Interviewer: The target is a putative nucleotidyltransferase from Clostridiaceae, possibly just one domain of it: MQDYVLNEIKEIAIKYEVEKVVLFGSRARGDHSETSDYDIAIFEKDLSLISKTLLCSDIEEIHTLKKIDVVFVNKDLNDKVMENIKNEGVVIYEQARNQTD

The starting binder is a nanobody, numbered sequentially along its chain: QVQLVESGGGLVQAGGSLRLSCAASGYISSINYMGWYRQAPGKERELVAGISLRRGRTYYADSVKGRFTISRDNAKNTVYLQMNSLKPEDTAVYYCAAWRRLSPDPAYWGQGTQVTVSS

The two are predicted to dock like this:
Amino acid sequence: MQDYVLNEIKEIAIKYEVEKVVLFGSRARGDHSETSDYDIAIFEKDLSLISKTLLCSDIEEIHTLKKIDVVFVNKDLNDKVMENIKNEGVVIYEQARNQTD
Amino acid sequence: QVQLVESGGGLVQAGGSLRLSCAASGYISSINYMGWYRQAPGKERELVAGISLRRGRTYYADSVKGRFTISRDNAKNTVYLQMNSLKPEDTAVYYCAAWRRLSPDPAYWGQGTQVTVSS
Repeated sequence: MQDYVLNEIKEIAIKYEVEKVVLFGSRARGDHSETSDYDIAIFEKDLSLISKTLLCSDIEEIHTLKKIDVVFVNKDLNDKVMENIKNEGVVIYEQARNQTD
Repeated sequence: QVQLVESGGGLVQAGGSLRLSCAASGYISSINYMGWYRQAPGKERELVAGISLRRGRTYYADSVKGRFTISRDNAKNTVYLQMNSLKPEDTAVYYCAAWRRLSPDPAYWGQGTQVTVSS
């Protein structure tokens, strides 16, 4: 992966042990401009509120002028956003699964 | 490499207020988040409030929301916990903690300051 911002997000995801990180929106479709936002979906199971807060804080400190929009995937997530994630999302990080699920 | 020194604890009547301070010294550039834990006798240490050092993003435990306020004075490298409407249940040793970037657990701890709330 050659995108600096995505590499930094992957490093953060590893440290907080999130399950999966998906890039969606225009950068995932490939129709973005250089100034387009990063749209990031985070899948996690048991992250505490403080861990989510620390994760967001570390993302905000990534050395970029581009906006990074983070959503945590849960039952209250907007249906349109979920469709975008499902239809166009690119997985940039995913934990190895233990055994068969 | 980072030292944390708490102050401001003491005895206060229920309904009263206290302000805790935590002064950070040493290699301050290595930390990006500070907060307050508390531990009552016979209980596990719990995080009650936290603040990010660059942008001021805050965290509060449900048990203290609306009563406690965390803030930072950048010029003094000091974090404050304003505790209002104190209850006997808030009685605990309060510990300052600091996190390094990319770490979900605190790297540095203060010695603790006692807060006692009498009925």

What is the site like?

Designer: It is mostly helical. The target presents hydrophobic residues such as I12, L49, I50 and L54, along with the acids E8, E11, D58, E60 and E61. All structures and binding effects here are computed estimates that experiments would have to confirm. We compare each round with the template, the best design so far.

Interviewer: We begin with R to H at position 54, in CDR2. The starting binder has no reliable pose, so its contacts are unknown. Is the variant predicted to be less sticky?

Designer: No, about equally sticky. The histidine rests against target E61, but the template stays.

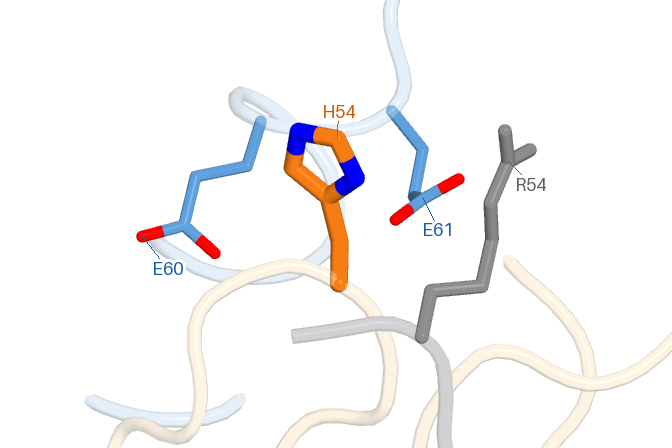
R to H at position 54 near target E60 and E61, with the old side chain gray, the new one orange and target residues blue. The close-ups each come from a single predicted structure, whose polar contacts are dashed; a bond that most other predictions lack is treated as absent in the text.

Interviewer: What affinity change is expected from R to K at position 55 in CDR2 plus R to G at position 101 in CDR3, again without known contacts?

Designer: A decrease. The pose remains uncertain, and neither mutation can be singled out.

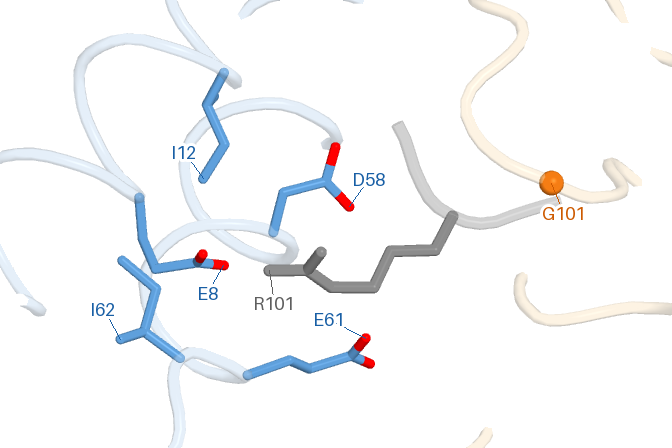
R to G at position 101, with target E8, D58 and E61.

Interviewer: How would you classify R to Y at both positions 54 and 57, in the still unplaced CDR2?

Designer: Affinity-reducing, by prediction. No convincing pose emerges, though losing two positive charges might suit an acidic site poorly.

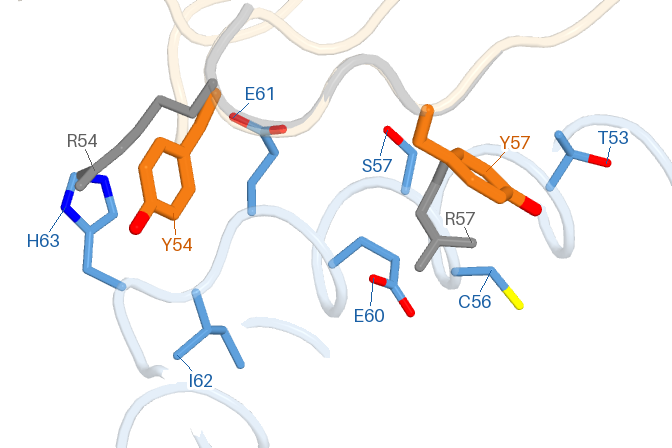
R to Y at positions 54 and 57 near target T53, E60 and E61, with the old binder laid onto the new pose.

Interviewer: Take Y to W at position 33, in CDR1, whose partners are also unknown. Does modelled stickiness fall?

Designer: Yes. The tryptophan may be too bulky, but there are no dependable contacts to show it.

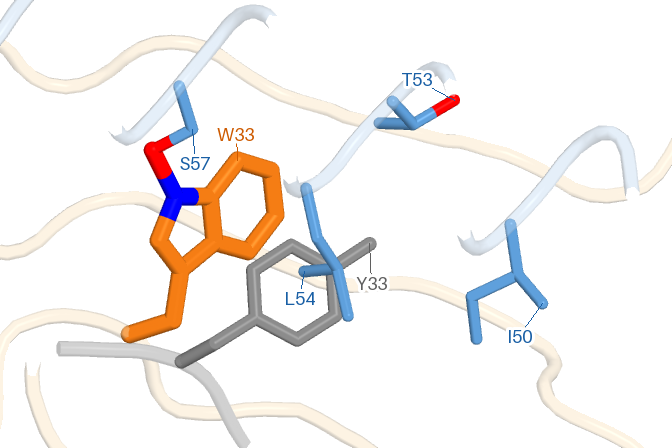
Y to W at position 33, with target I50, T53 and L54.

Interviewer: What is expected from R to T at position 101 alone, with the arginine still unplaced?

Designer: A decrease in affinity. The pose stays unresolved, but this single mutation suggests the arginine contributes something.

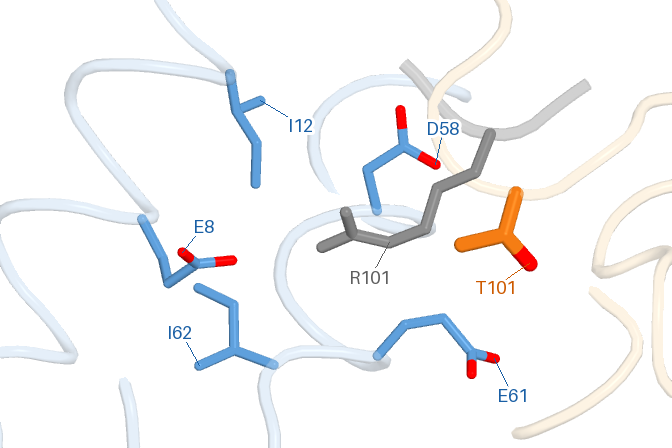
R to T at position 101, with target E8, D58 and E61.

Interviewer: Classify Y to L at position 59, a CDR2 residue with no established contacts.

Designer: Predicted to enhance affinity, so it enters the template. The binder now has a credible pose, with the leucine against target L49 and I50. A compact hydrophobic side chain probably fits them better than tyrosine.

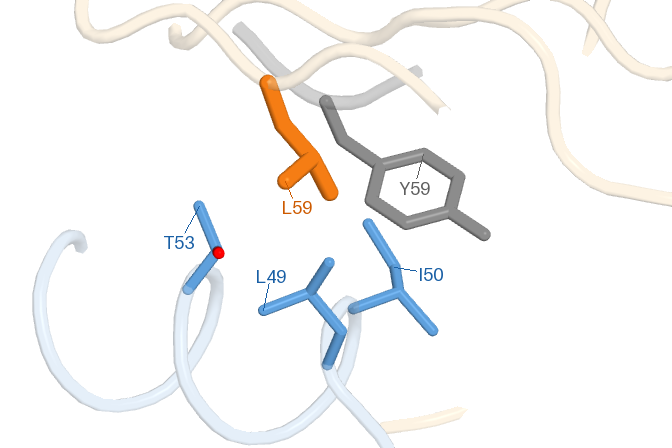
Y to L at position 59, with target L49, I50 and T53.

Interviewer: Next is L to G at position 102, in CDR3. The leucine touches target I12, K15 and D58, and its backbone hydrogen bonds to D58. Is the modelled binder less sticky?

Designer: Yes. Only the backbone bond survives, so the side chain's packing likely matters.

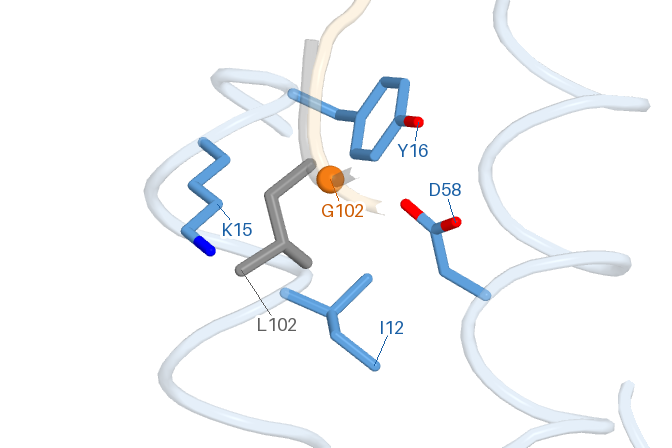
L to G at position 102, with target I12, K15 and D58.

Interviewer: Binder P104 lies against target Y16. What affinity change is expected from P to Y at position 104?

Designer: A decrease. The tyrosine keeps that contact and hydrogen bonds to the backbone of target K15, while binder R54 bonds to the backbone of E60. However, binder R57 leaves target T53, and binder R101 loses its salt bridge to E61. Proline may help hold the loop in shape.

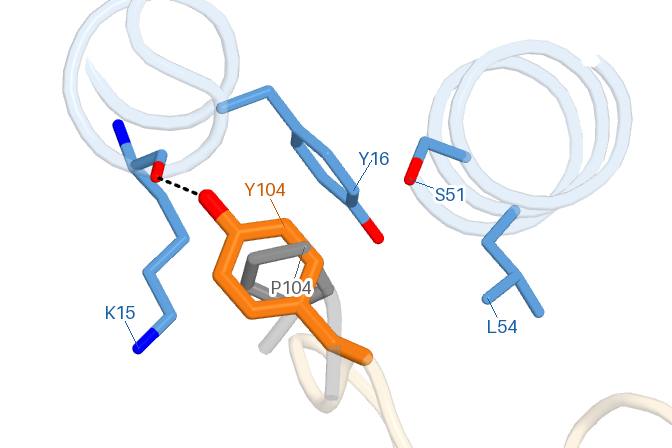
P to Y at position 104, with target K15 and Y16.

Interviewer: In the template, R101 has that salt bridge to target E61. How do you classify R to N at position 101?

Designer: Strongly affinity-reducing in the prediction, and the pose becomes unreliable. Asparagine, like threonine and glycine, lacks arginine's charge and reach, which probably matters here.

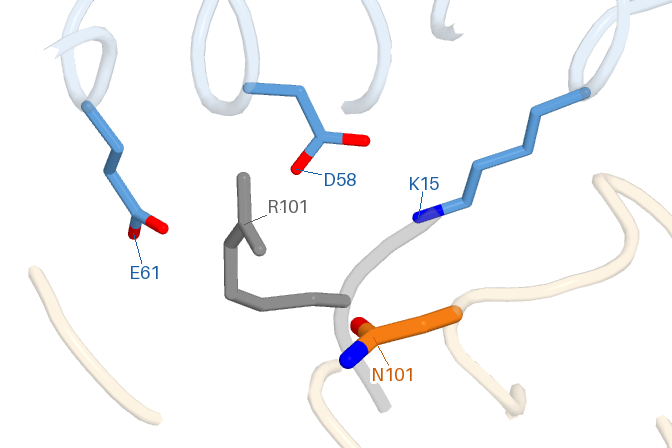
R to N at position 101, with target K15, D58 and E61.

Interviewer: Now L to R at position 102, replacing the leucine beside target I12, K15 and D58. Does predicted stickiness drop?

Designer: No, it rises greatly, and we carry this forward. The arginine retains the I12 and D58 contacts, including the backbone bond, and adds salt bridges to target E8 and E11, although binder R57 leaves T53. Its long stem seems to pack like leucine while its tip reaches the acids.

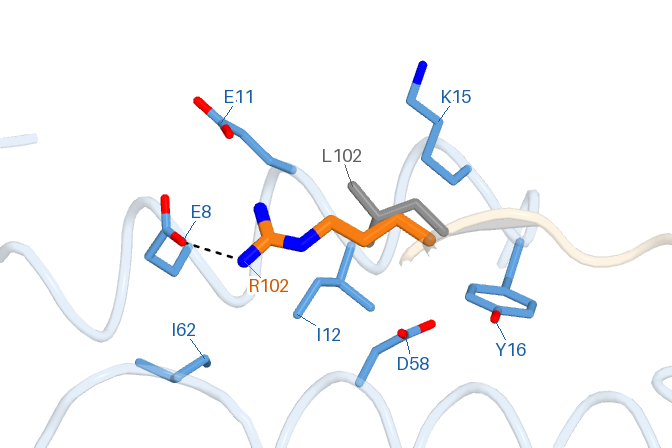
L to R at position 102, with target E8, E11, I12 and D58.

Interviewer: Binder S52 grazes target S57, and binder R55 leans on E60. What is expected from S to T at position 52 with R to S at position 55?

Designer: Lower affinity. The threonine still just grazes target S57, and the new serine hydrogen bonds to E60. These contacts don't explain the decline or assign it to either mutation.

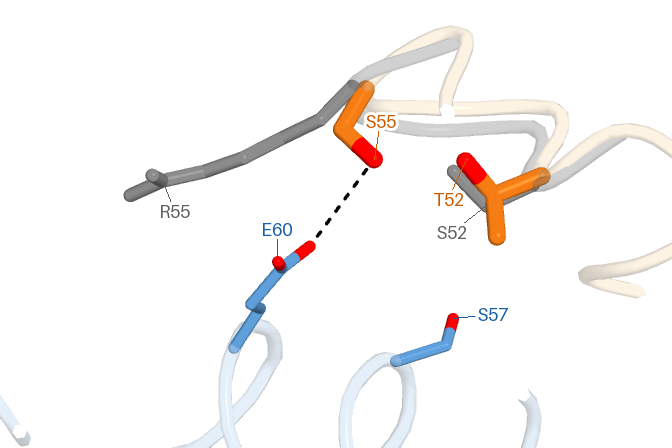
S to T at position 52 and R to S at position 55, with target S57 and E60.

Interviewer: Classify N to D at position 32, in CDR1, with S to G at position 52. The asparagine hydrogen bonds to target D58 and touches E61, while the serine skims target S57.

Designer: Predicted to reduce affinity sharply, with no trustworthy pose left. Aspartate beside two acids could be repelled, though the glycine may also contribute.

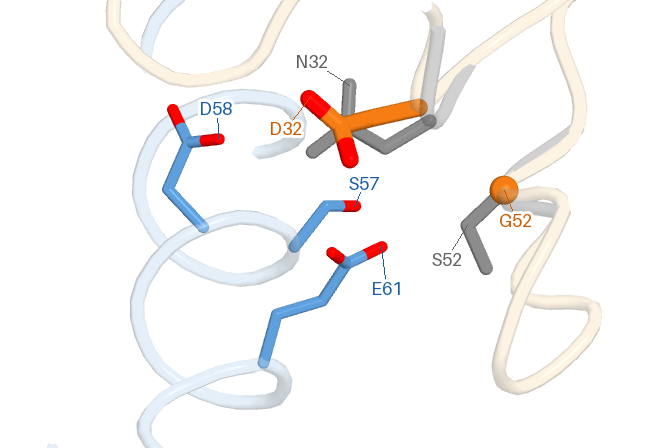
N to D at position 32 and S to G at position 52 near target S57, D58 and E61, with the variant laid onto the earlier pose.

Interviewer: Binder R102 bridges to target E8 and E11 and contacts I12 and D58. With R to H at position 102, is the modelled binder less sticky?

Designer: Yes, far less, and its placement becomes uncertain. Histidine is shorter and mostly uncharged, so it probably cannot replace those salt bridges.

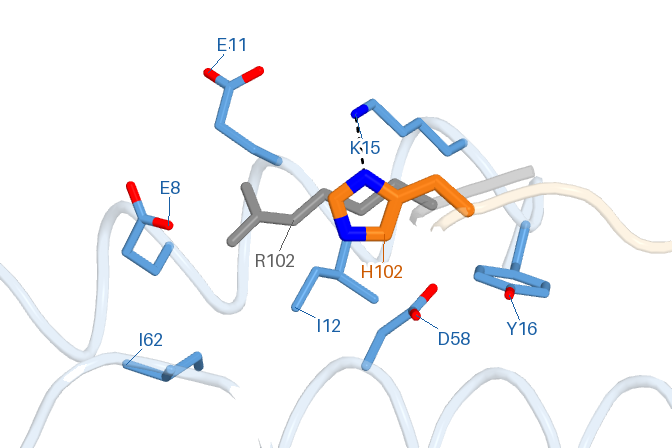
R to H at position 102, with target E8, E11, I12 and D58.

Interviewer: What is expected from N to F at position 32 with Y to F at position 33? The asparagine meets target D58 and E61, and the tyrosine covers I50, T53 and L54.

Designer: Higher affinity, so both join the template. Binder F32 lies against target L54, S57 and D58, while F33 keeps the tyrosine's partners. Binder R57 gains contact with T53 and C56, though R102 gives up its E11 bridge and its packing against D58. Broader hydrophobic coverage may be responsible, but neither mutation earns the credit alone.

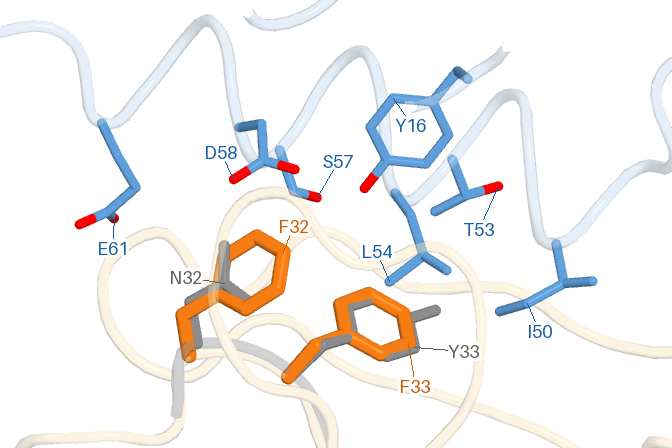
N to F at position 32 and Y to F at position 33, with target I50, T53, L54, S57 and D58.

Interviewer: Classify R to H at position 55, where the arginine rests on target E60.

Designer: Neutral in the prediction, so the template stands. Histidine keeps that contact, and binder R102 picks up target K15. A full positive charge seems unnecessary at position 55.

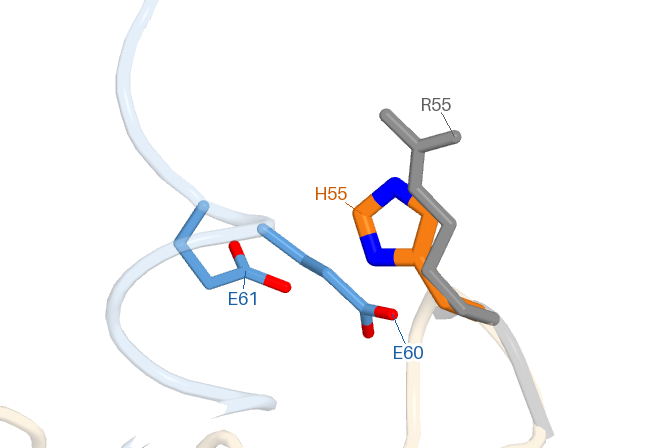
R to H at position 55, with target E60 and E61.

Interviewer: Binder R54 now touches target E61 and forms a salt bridge with it. Does R to H at position 54 make this template less sticky?

Designer: No, the prediction is about level again, and arginine stays. Histidine still touches E61 and hydrogen bonds to it, which may compensate for the bridge.

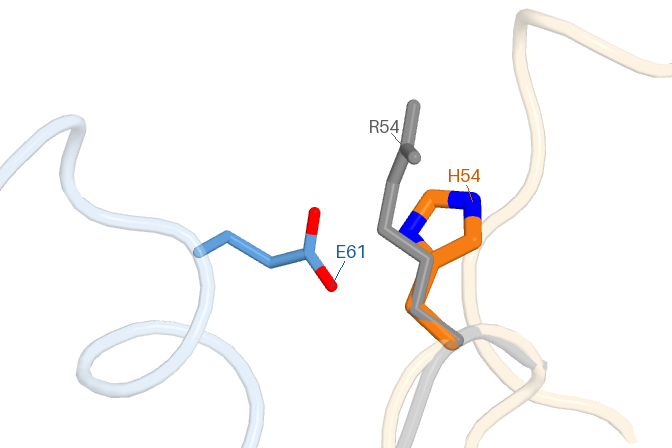
R to H at position 54, with target E61.

Interviewer: Binder F32 sits against target L54, S57 and D58. What is expected from F to E at position 32?

Designer: A large drop in affinity. Binder R102 regains its packing against target D58, but the ring's contacts vanish and the glutamate lands near that same acid. Repulsion and lost packing probably both count.

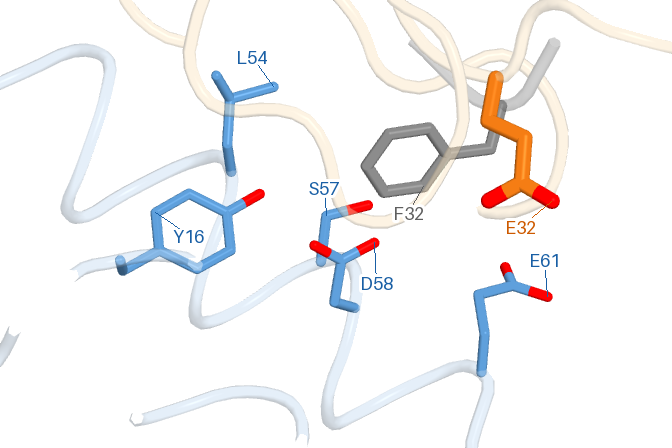
F to E at position 32, with target L54, S57 and D58.

Interviewer: Classify S to N at position 103, where the serine only brushes target Y16, L54 and D58.

Designer: Predicted neutral, and not adopted. Asparagine just brushes Y16 and D58, so the position seems peripheral. Binder R102 recovers its bridge to target E11 without a clear benefit.

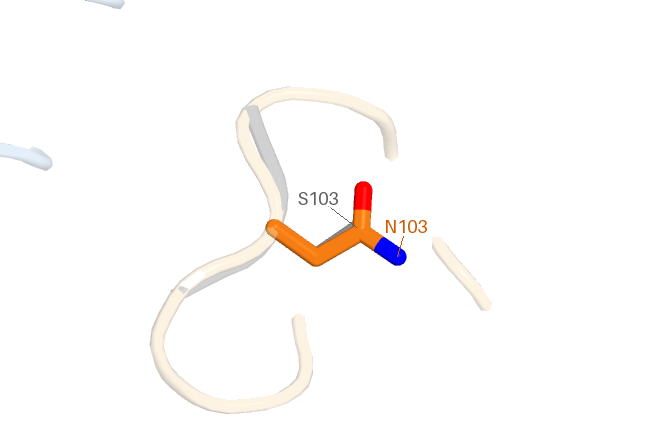
S to N at position 103, with no target residue close enough to draw.

Interviewer: Which design comes out best?

Designer: The one with F32, F33, L59 and R102, which has a confident modelled interface and is predicted to bind far better than the start: QVQLVESGGGLVQAGGSLRLSCAASGYISSIFFMGWYRQAPGKERELVAGISLRRGRTLYADSVKGRFTISRDNAKNTVYLQMNSLKPEDTAVYYCAAWRRRSPDPAYWGQGTQVTVSS

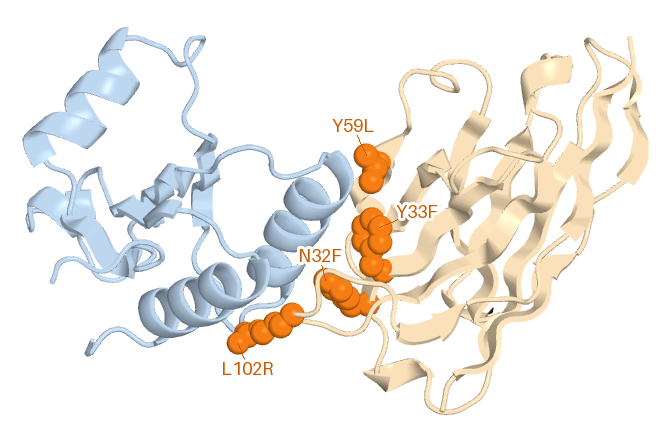
The final complex, with the target pale blue, the binder pale orange and the changed side chains as orange spheres.

Interviewer: What does this target want from a binder?

Designer: The predictions favor hydrophobic side chains over target L49, I50, T53 and L54, supplied by binder F32, F33, L59 and W99, plus framework L47. Proline at position 104 suits target Y16.

Around that core, they favor positive charge facing the acids. Binder R102 reaches target E8 while packing against I12 and holding D58 through its backbone, and binder R57 pairs with E60. R101 seems worth keeping, although it shows no contact in the final model. Positions 54 and 55 each tolerate histidine, and position 103 tolerates asparagine.

They argue against an acid at position 32, tryptophan at 33, tyrosine at 104, and short, uncharged side chains at 101 or 102.